# Nanobody variants against a DUF1413 domain-containing protein

The target was a DUF1413 domain-containing protein from Eubacteriales.

Target sequence: MDLLSRAIGRLETLDSNTQFILEDLFTSKEWSNLQNLNQTYSLGRSFKKVVDLNVLSVEALPDNGGTQRYKKI

Starting nanobody, numbered sequentially rather than by an antibody scheme: QWQLVESGGGLVQAGGSLRLSCTASGFTSSNYNTGWYRQTAGNEREWVAFINNGGGTLYADSVKGRFTISRDNAKNTVYLQMNSLKPEDTAVYYCAANYRSRFHGTHWGQGTPVTVSS

Predicted complex (target, then binder):
């Protein structure tokens, strides 16, 4: 299972100051497949945990009541 | 100048082991995080392991229990010990580093190829 590893690899290609949500790191087809397999929630939690460990050039943005937003530093 | 140089790649039989090294220059302290990534031809780069400034480690599910990341601060070197290698571990392995001091972007090494034959 390499979904988290792919997300982490893809975020490294984002320009500095790009704001994104986890879904943005996947194509529409890929995201739909993850939804159909009920994997988006667990992937989202795993990704946030890595960001909170401060090992990535990514900042979690303040909660606005919707999907967790991030910024590439 | 920041430079990261990977070494230790090569050809190995499935079930075998390799130890990769990533030696940094231009880094004057242990205030940086280091990771290993890998990439196969025609595919995207994927993350393998992290070691943070404090020595905490994190691994991709595909390598947990087989790979160990470690750091020797005296040598400015991060190691990736790869055991129980499988053909699907075949890739070019890159080390990458970033400072906690908000320097822009991730710094990448040149890569070291690893081939695991069946």
């Amino acid at each position: 299972m390499d979904l988290l590893s792919r997300a982490i690899g893809r975020l490294e290609t984002l320009d500095s100051n790009t704001q994104f949500i986890l879904e943005d790191l996947f194509t529409s087809k890929e995201w739909s497949n993850l939804q159909n397999l009920n994997q988006t929630y667990s992937l989202g939690r795993s990704f946030k945990k890595v960001v909170d460990l401060n090992v990535l050039s990514v900042e979690a943005l303040p909660d606005n009541g919707g999907t967790q937003r991030y910024k590439k530093i | 100048q920041w430079q990261l140089v990977e070494s230790g790649g090569g050809l190995v039989q499935a079930g075998g082991s390799l130890r990769l090294s990533c030696t940094a220059s231009g880094f004057t302290s242990s205030n940086y995080n280091t990771g290993w990534y890998r990439q196969t031809a025609g595919n995207e780069r994927e993350w393998v392991a992290f070691i943070n400034n404090g020595g905490g480690t994190l691994y991709a599910d595909s390598v947990k229990g087989r790979f160990t990341i470690s750091r020797d601060n005296a040598k400015n070197t991060v190691y990736l010990q790869m055991n129980s290698l499988k053909p699907e571990d075949t890739a070019v392995y890159y080390c990458a580093a970033n400072y906690r001091s908000r320097f822009h972007g991730t710094h990448w090494g040149q890569g070291t190829p690893v081939t695991v034959s069946s």

All structures and effects on binding here were computed from a model of the interface, not measured.

## The CDRs around the target's N54–S57 loop

Step 1 was N98→D + G105→E in CDR3, and the predicted interaction with the target suffered. N98 had lightly touched target V55 and S57, and G105 had grazed the same serine. The variant could not be placed reliably. Acidic side chains may have been costly beside this uncharged stretch, but neither edit was tested alone.

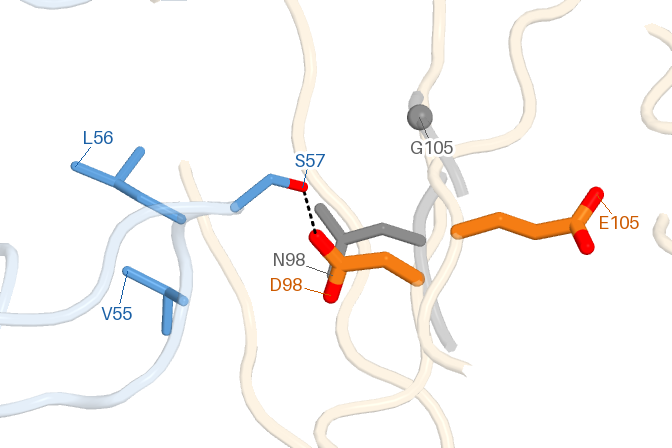
N98→D + G105→E near target V55, L56 and S57, with old side chains in gray, new ones in orange and target residues in blue. These views use one predicted model apiece and draw its polar contacts as dashes; the discussion ignores those that don't recur across predictions.

In step 2, swapping L58→A into CDR2 of the incumbent, the best design so far, did not alter predicted binding. Leucine had rested against target V50, whereas alanine only brushed target L53, and binder S62 gained a backbone hydrogen bond to target D2. The leucine's packing appeared dispensable, but the edit was not kept.

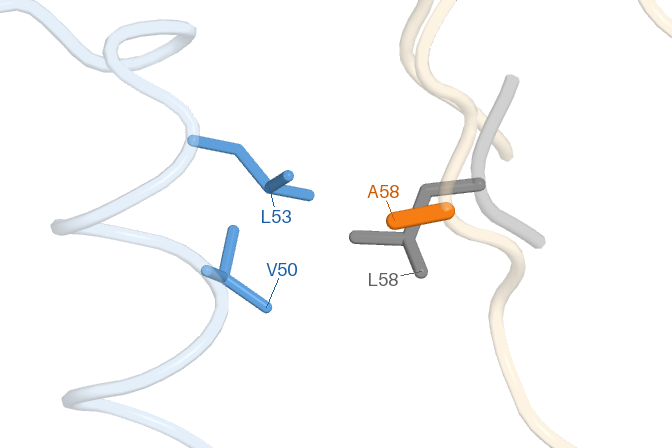
L58→A beside target V50 and L53.

Step 3 put R100→K in CDR3: likely on par with the incumbent. Both side chains lay against target N54, and one long, positively charged residue plausibly stood in for the other.

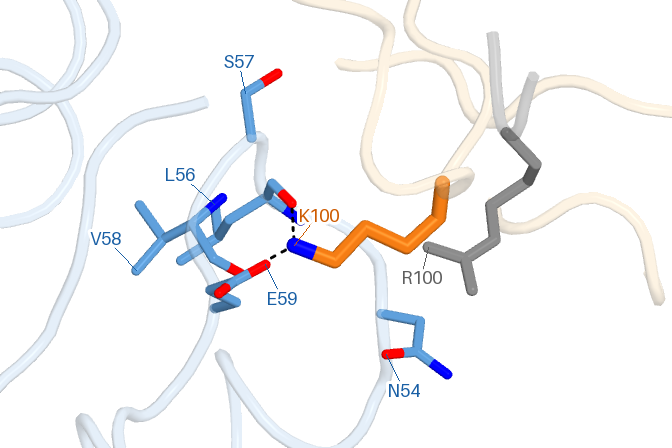
R100→K with target N54 and L56 through E59.

Predicted affinity after step 4, N33→T in CDR1, turned out unchanged. Asparagine had hydrogen-bonded to the backbone of target N54 and leaned on target V55. Threonine kept only the valine contact, suggesting that the hydrogen bond added little.

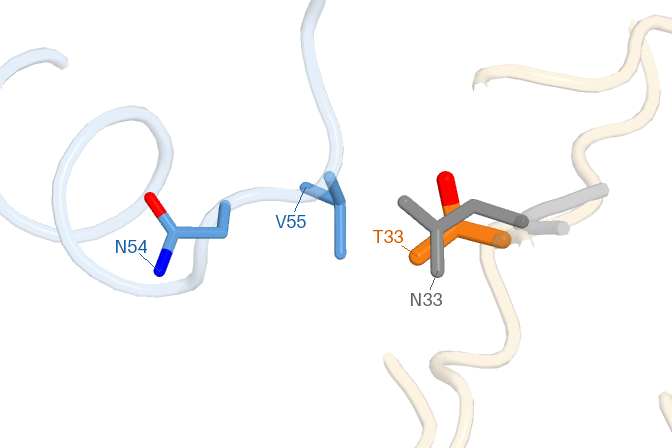
N33→T beside target N54 and V55.

Step 5, G105→K in CDR3, amounted to a neutral change in the prediction. Glycine had grazed target S57, and lysine added only a glancing touch on target S16. There seemed to be room for a long side chain but little for it to grip. The starting design remained the incumbent.

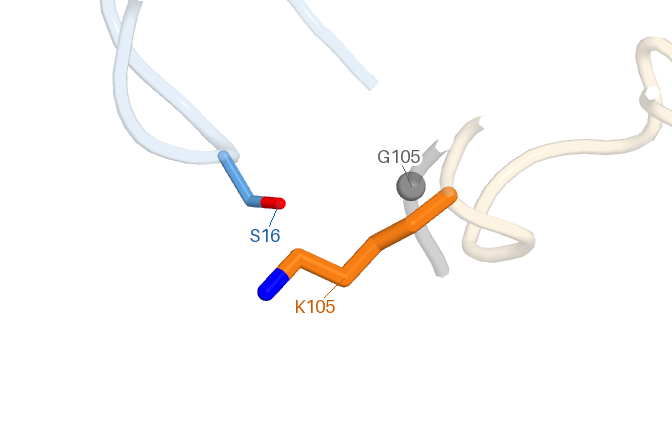
G105→K near target S16.

Step 6 combined T34→G + L58→A, in CDR1 and CDR2, and the modelled interaction benefited. Binder position 34 had no lasting target contact before or after. Alanine traded leucine's packing on target V50 for light touches on target V50 and L53, while binder R100 gained packing against target L56.

Since L58→A alone had been neutral, the gain pointed to T34→G, by itself or together with the alanine. Glycine may have let the loops settle differently, though the contacts did not establish that. Both edits were carried forward.

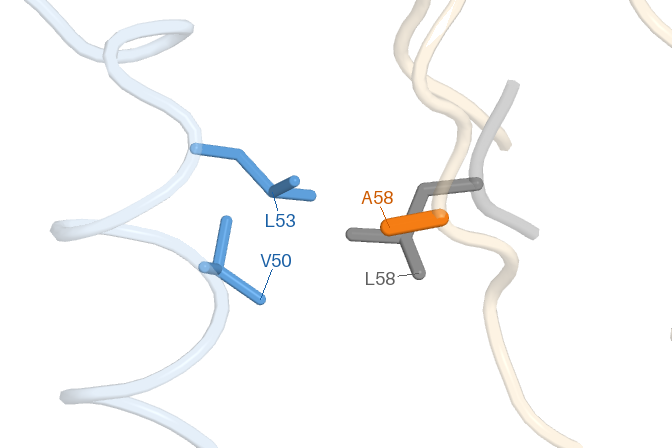
The L58→A edit of the pair, with target V50 and L53.

Introduced into the new incumbent in step 7, R100→L + S101→L in CDR3 left predicted binding about where it was. Arginine had packed against target N54, L56 and I73 and hydrogen-bonded to the target backbone at L56 and V58. L100 lacked those bonds but lay along target N54 through S57. Binder position 101 lost its faint touch on target I73, and binder S62 gained a backbone hydrogen bond to target D2. Nonpolar packing may have offset the lost bonds, and the incumbent stayed.

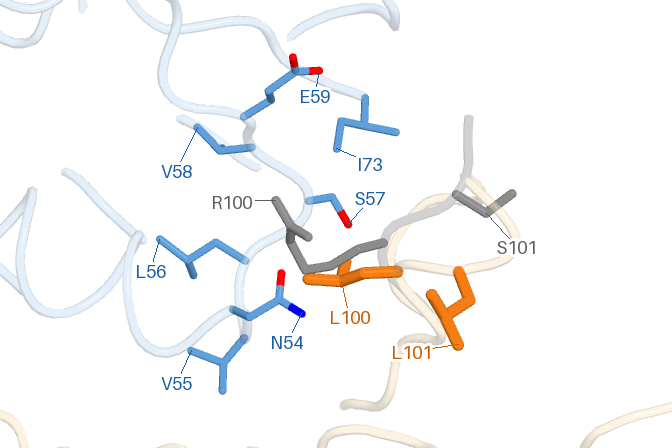
R100→L + S101→L with target N54 through E59 and I73.

Step 8 put T57→A + N98→T in the binder: likely a much poorer binder than the incumbent. In CDR2, alanine lost threonine's slight contact with target L53. In CDR3, the incumbent's N98 had hydrogen-bonded to the backbone of target V55, whereas T98 only skimmed target V55, L56 and S57.

Elsewhere, binder Y37 lost its hydrogen bond to target E12, and binder R100 stopped packing against target L56 and I73. Threonine branches close to the backbone and may have displaced CDR3, but the two edits were not separated.

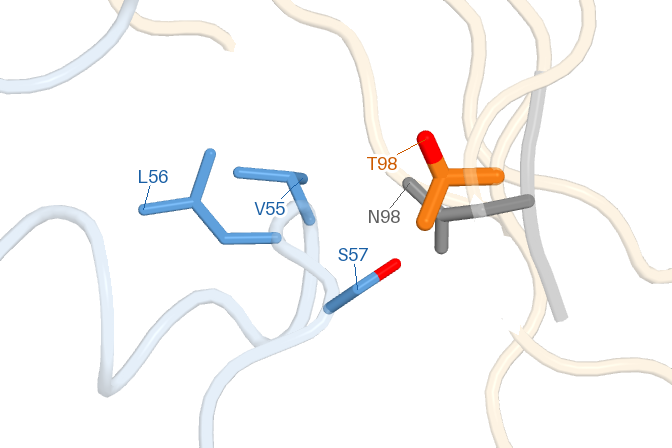
The N98→T edit of the pair, with target V55, L56 and S57.

## The hydrophobic patch and its rim

Computed affinity following step 9, F50→Y + T106→V, came out far lower. In CDR2, F50 had spanned a nonpolar patch formed by the target's helical I8 and V50 and its loop residues V55 and L56. Tyrosine held only the loop pair. In CDR3, T106 had packed against target E12 and hydrogen-bonded to it, while valine, lacking a hydroxyl, hardly reached it.

Binder R100 also lost contacts with target N54 and L56. Target D2 gained a backbone hydrogen bond with binder S62 but came near the like-charged binder E46. A hydroxyl added to a greasy patch was one plausible cause, although either edit could have contributed.

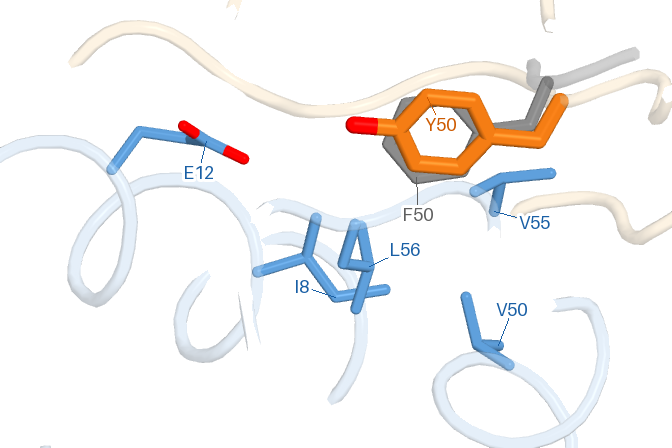
The F50→Y edit of the pair, with target I8, E12, V50, V55 and L56.

The verdict on step 10, F50→E alone, was a large predicted setback. With the ring that had covered target I8, V50, V55 and L56 gone, no dependable binding arrangement emerged. Glutamate probably both gave up that packing and brought a charge to a surface unable to compensate for it.

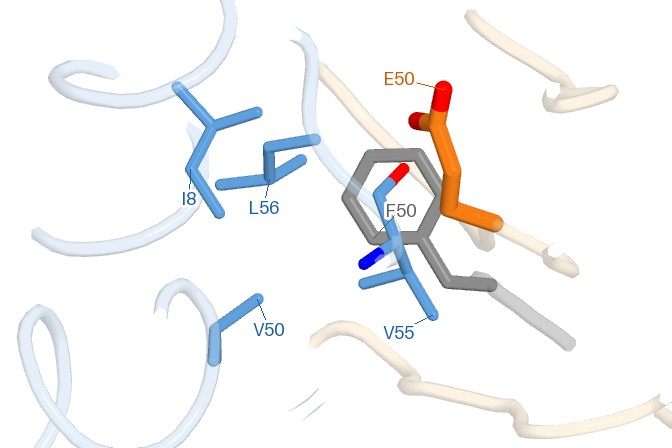
F50→E among target I8, V50, V55 and L56.

Step 11 tried T57→I in CDR2, and the predicted interaction was unaffected. Either residue only brushed target L53, so the extra hydrophobic surface apparently had little to cover. Binder S62 again gained a backbone hydrogen bond to target D2, without evident benefit.

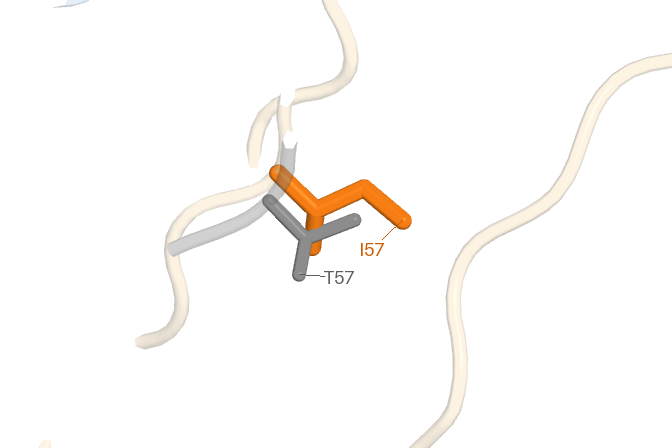
T57→I, with no target residue close enough to be drawn.

Swapped into the incumbent in step 12, N33→D + N98→T severely impaired modelled binding. The asparagines had hydrogen-bonded to the target backbone at N54 and V55, respectively, and N33 had also packed on that valine. The variant had no trustworthy placement. N98→T had now appeared in two badly weakened pairs, which made it a suspect, though aspartate's charge could also have mattered.

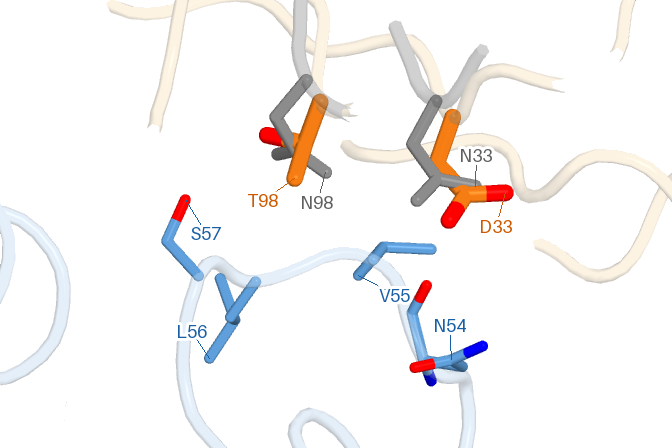
N33→D + N98→T along target N54 through S57.

Step 13 made F50→R + T106→I in the binder: likely far weaker than the incumbent. The edits replaced both the ring on the target's nonpolar patch and the hydroxyl bonded to target E12, and the complex could not be modelled with confidence. This fit the idea that the patch disfavored charge, but the isoleucine's share was unknown. The step 6 design remained the incumbent.

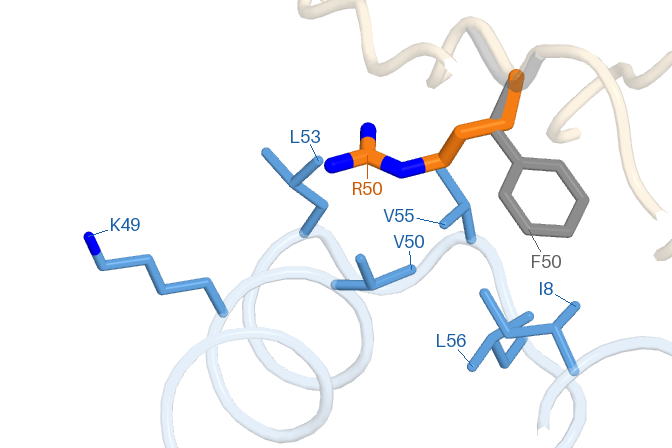
F50→R, with the variant laid onto the earlier design's pose, near target I8, K49, V50, L53, V55 and L56.

## The base of CDR3

Predicted affinity after step 14, N98→G, turned out higher. Glycine gave up the hydrogen bond to the backbone of target V55 and made no steady contact of its own. Instead, binder W47 gained packing on target V50, and binder A58 on target L53. Binder Y37 and R100 lost packing on target I8 and I73, respectively, binder T106 lost its bond to target E12, and binder E46 approached target D2.

These mixed changes gave no simple explanation. Position 98 may have needed smallness or flexibility more than a hydrogen bond, which would also fit the poor pairs containing aspartate or threonine there. N98→G was carried forward.

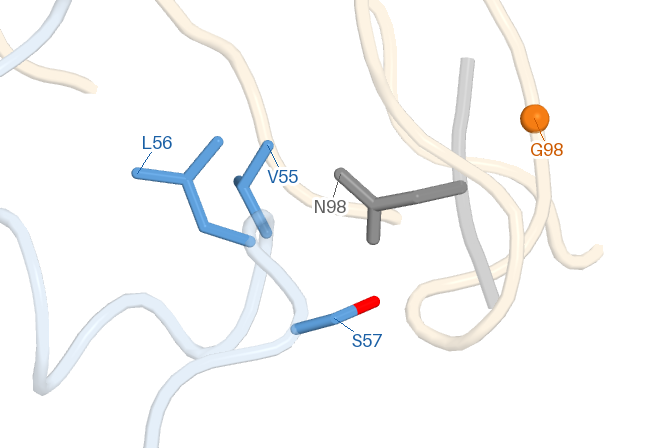
N98→G beside target V55, L56 and S57.

Step 15, T106→W, came out as a predicted improvement. By then threonine had no stable target contact, whereas tryptophan packed against target V55. Binder D61 and S62 gained packing on target L4 and D2, respectively. Binder F103 left target V55, and binder N33 lost its bond to the backbone of target N54. The broad indole ring plausibly made a better cover for the valine, and the edit was kept.

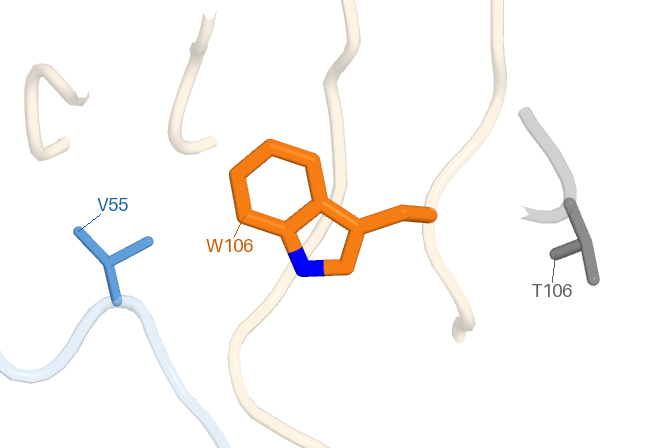
T106→W beside target V55, with the old binder laid onto the new pose.

With W106→I in step 16, the computed interaction suffered badly. Isoleucine sat against target E12 instead of target V55. Binder W47 and A58 both came off target V50, and binder D61 off target L4, although binder N33 regained its bond to the backbone of target N54. Hydrophobicity alone seemed insufficient without tryptophan's reach and flat face, and the edit was dropped.

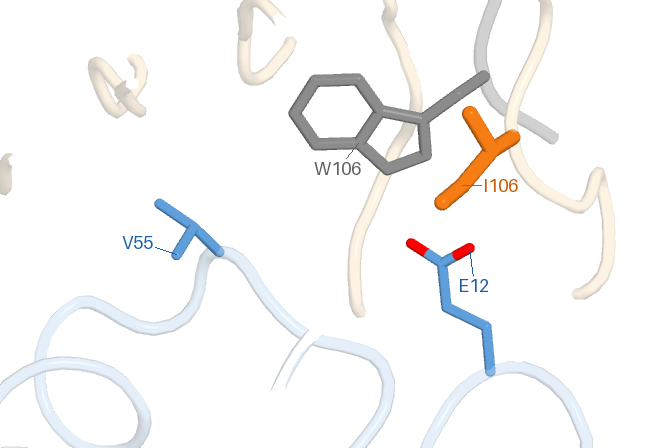
W106→I with target E12 and V55.

## The interface as a whole

The best design came from step 15 and carried T34→G + L58→A + N98→G + T106→W. It was predicted to bind far better than the start, with a confidently modelled interface.

Final sequence: QWQLVESGGGLVQAGGSLRLSCTASGFTSSNYNGGWYRQTAGNEREWVAFINNGGGTAYADSVKGRFTISRDNAKNTVYLQMNSLKPEDTAVYYCAAGYRSRFHGWHWGQGTPVTVSS

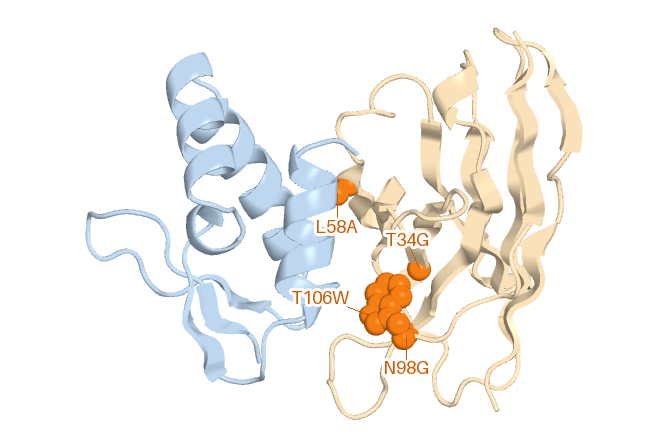
The final complex, with the target in pale blue, the binder in pale orange and side chains that differ from the start as orange spheres.

The predictions favored aromatic cover for the target's nonpolar surface: binder F50 on target I8, V50, V55 and L56, framework W47 on target L4, S5, I8 and V50, and binder W106 on target V55. Hydrogen bonds surrounded these contacts, from binder Y37 to target E12, binder N52 to the backbone of target L53, and binder D61 and S62 to target D2. Binder R100 bonded along the target's N54–V58 stretch, though earlier designs had tolerated lysine or leucine there. Of the aromatics, only positions 50 and 106 were varied.

The predictions also favored glycine at binder position 98 and, alongside A58, at position 34, although neither glycine steadily touched the target. They argued against charge at binder position 50 and against trading W106 for isoleucine. Less firmly, because the evidence came from paired edits, they disfavored tyrosine at binder position 50 and aspartate or threonine at 98.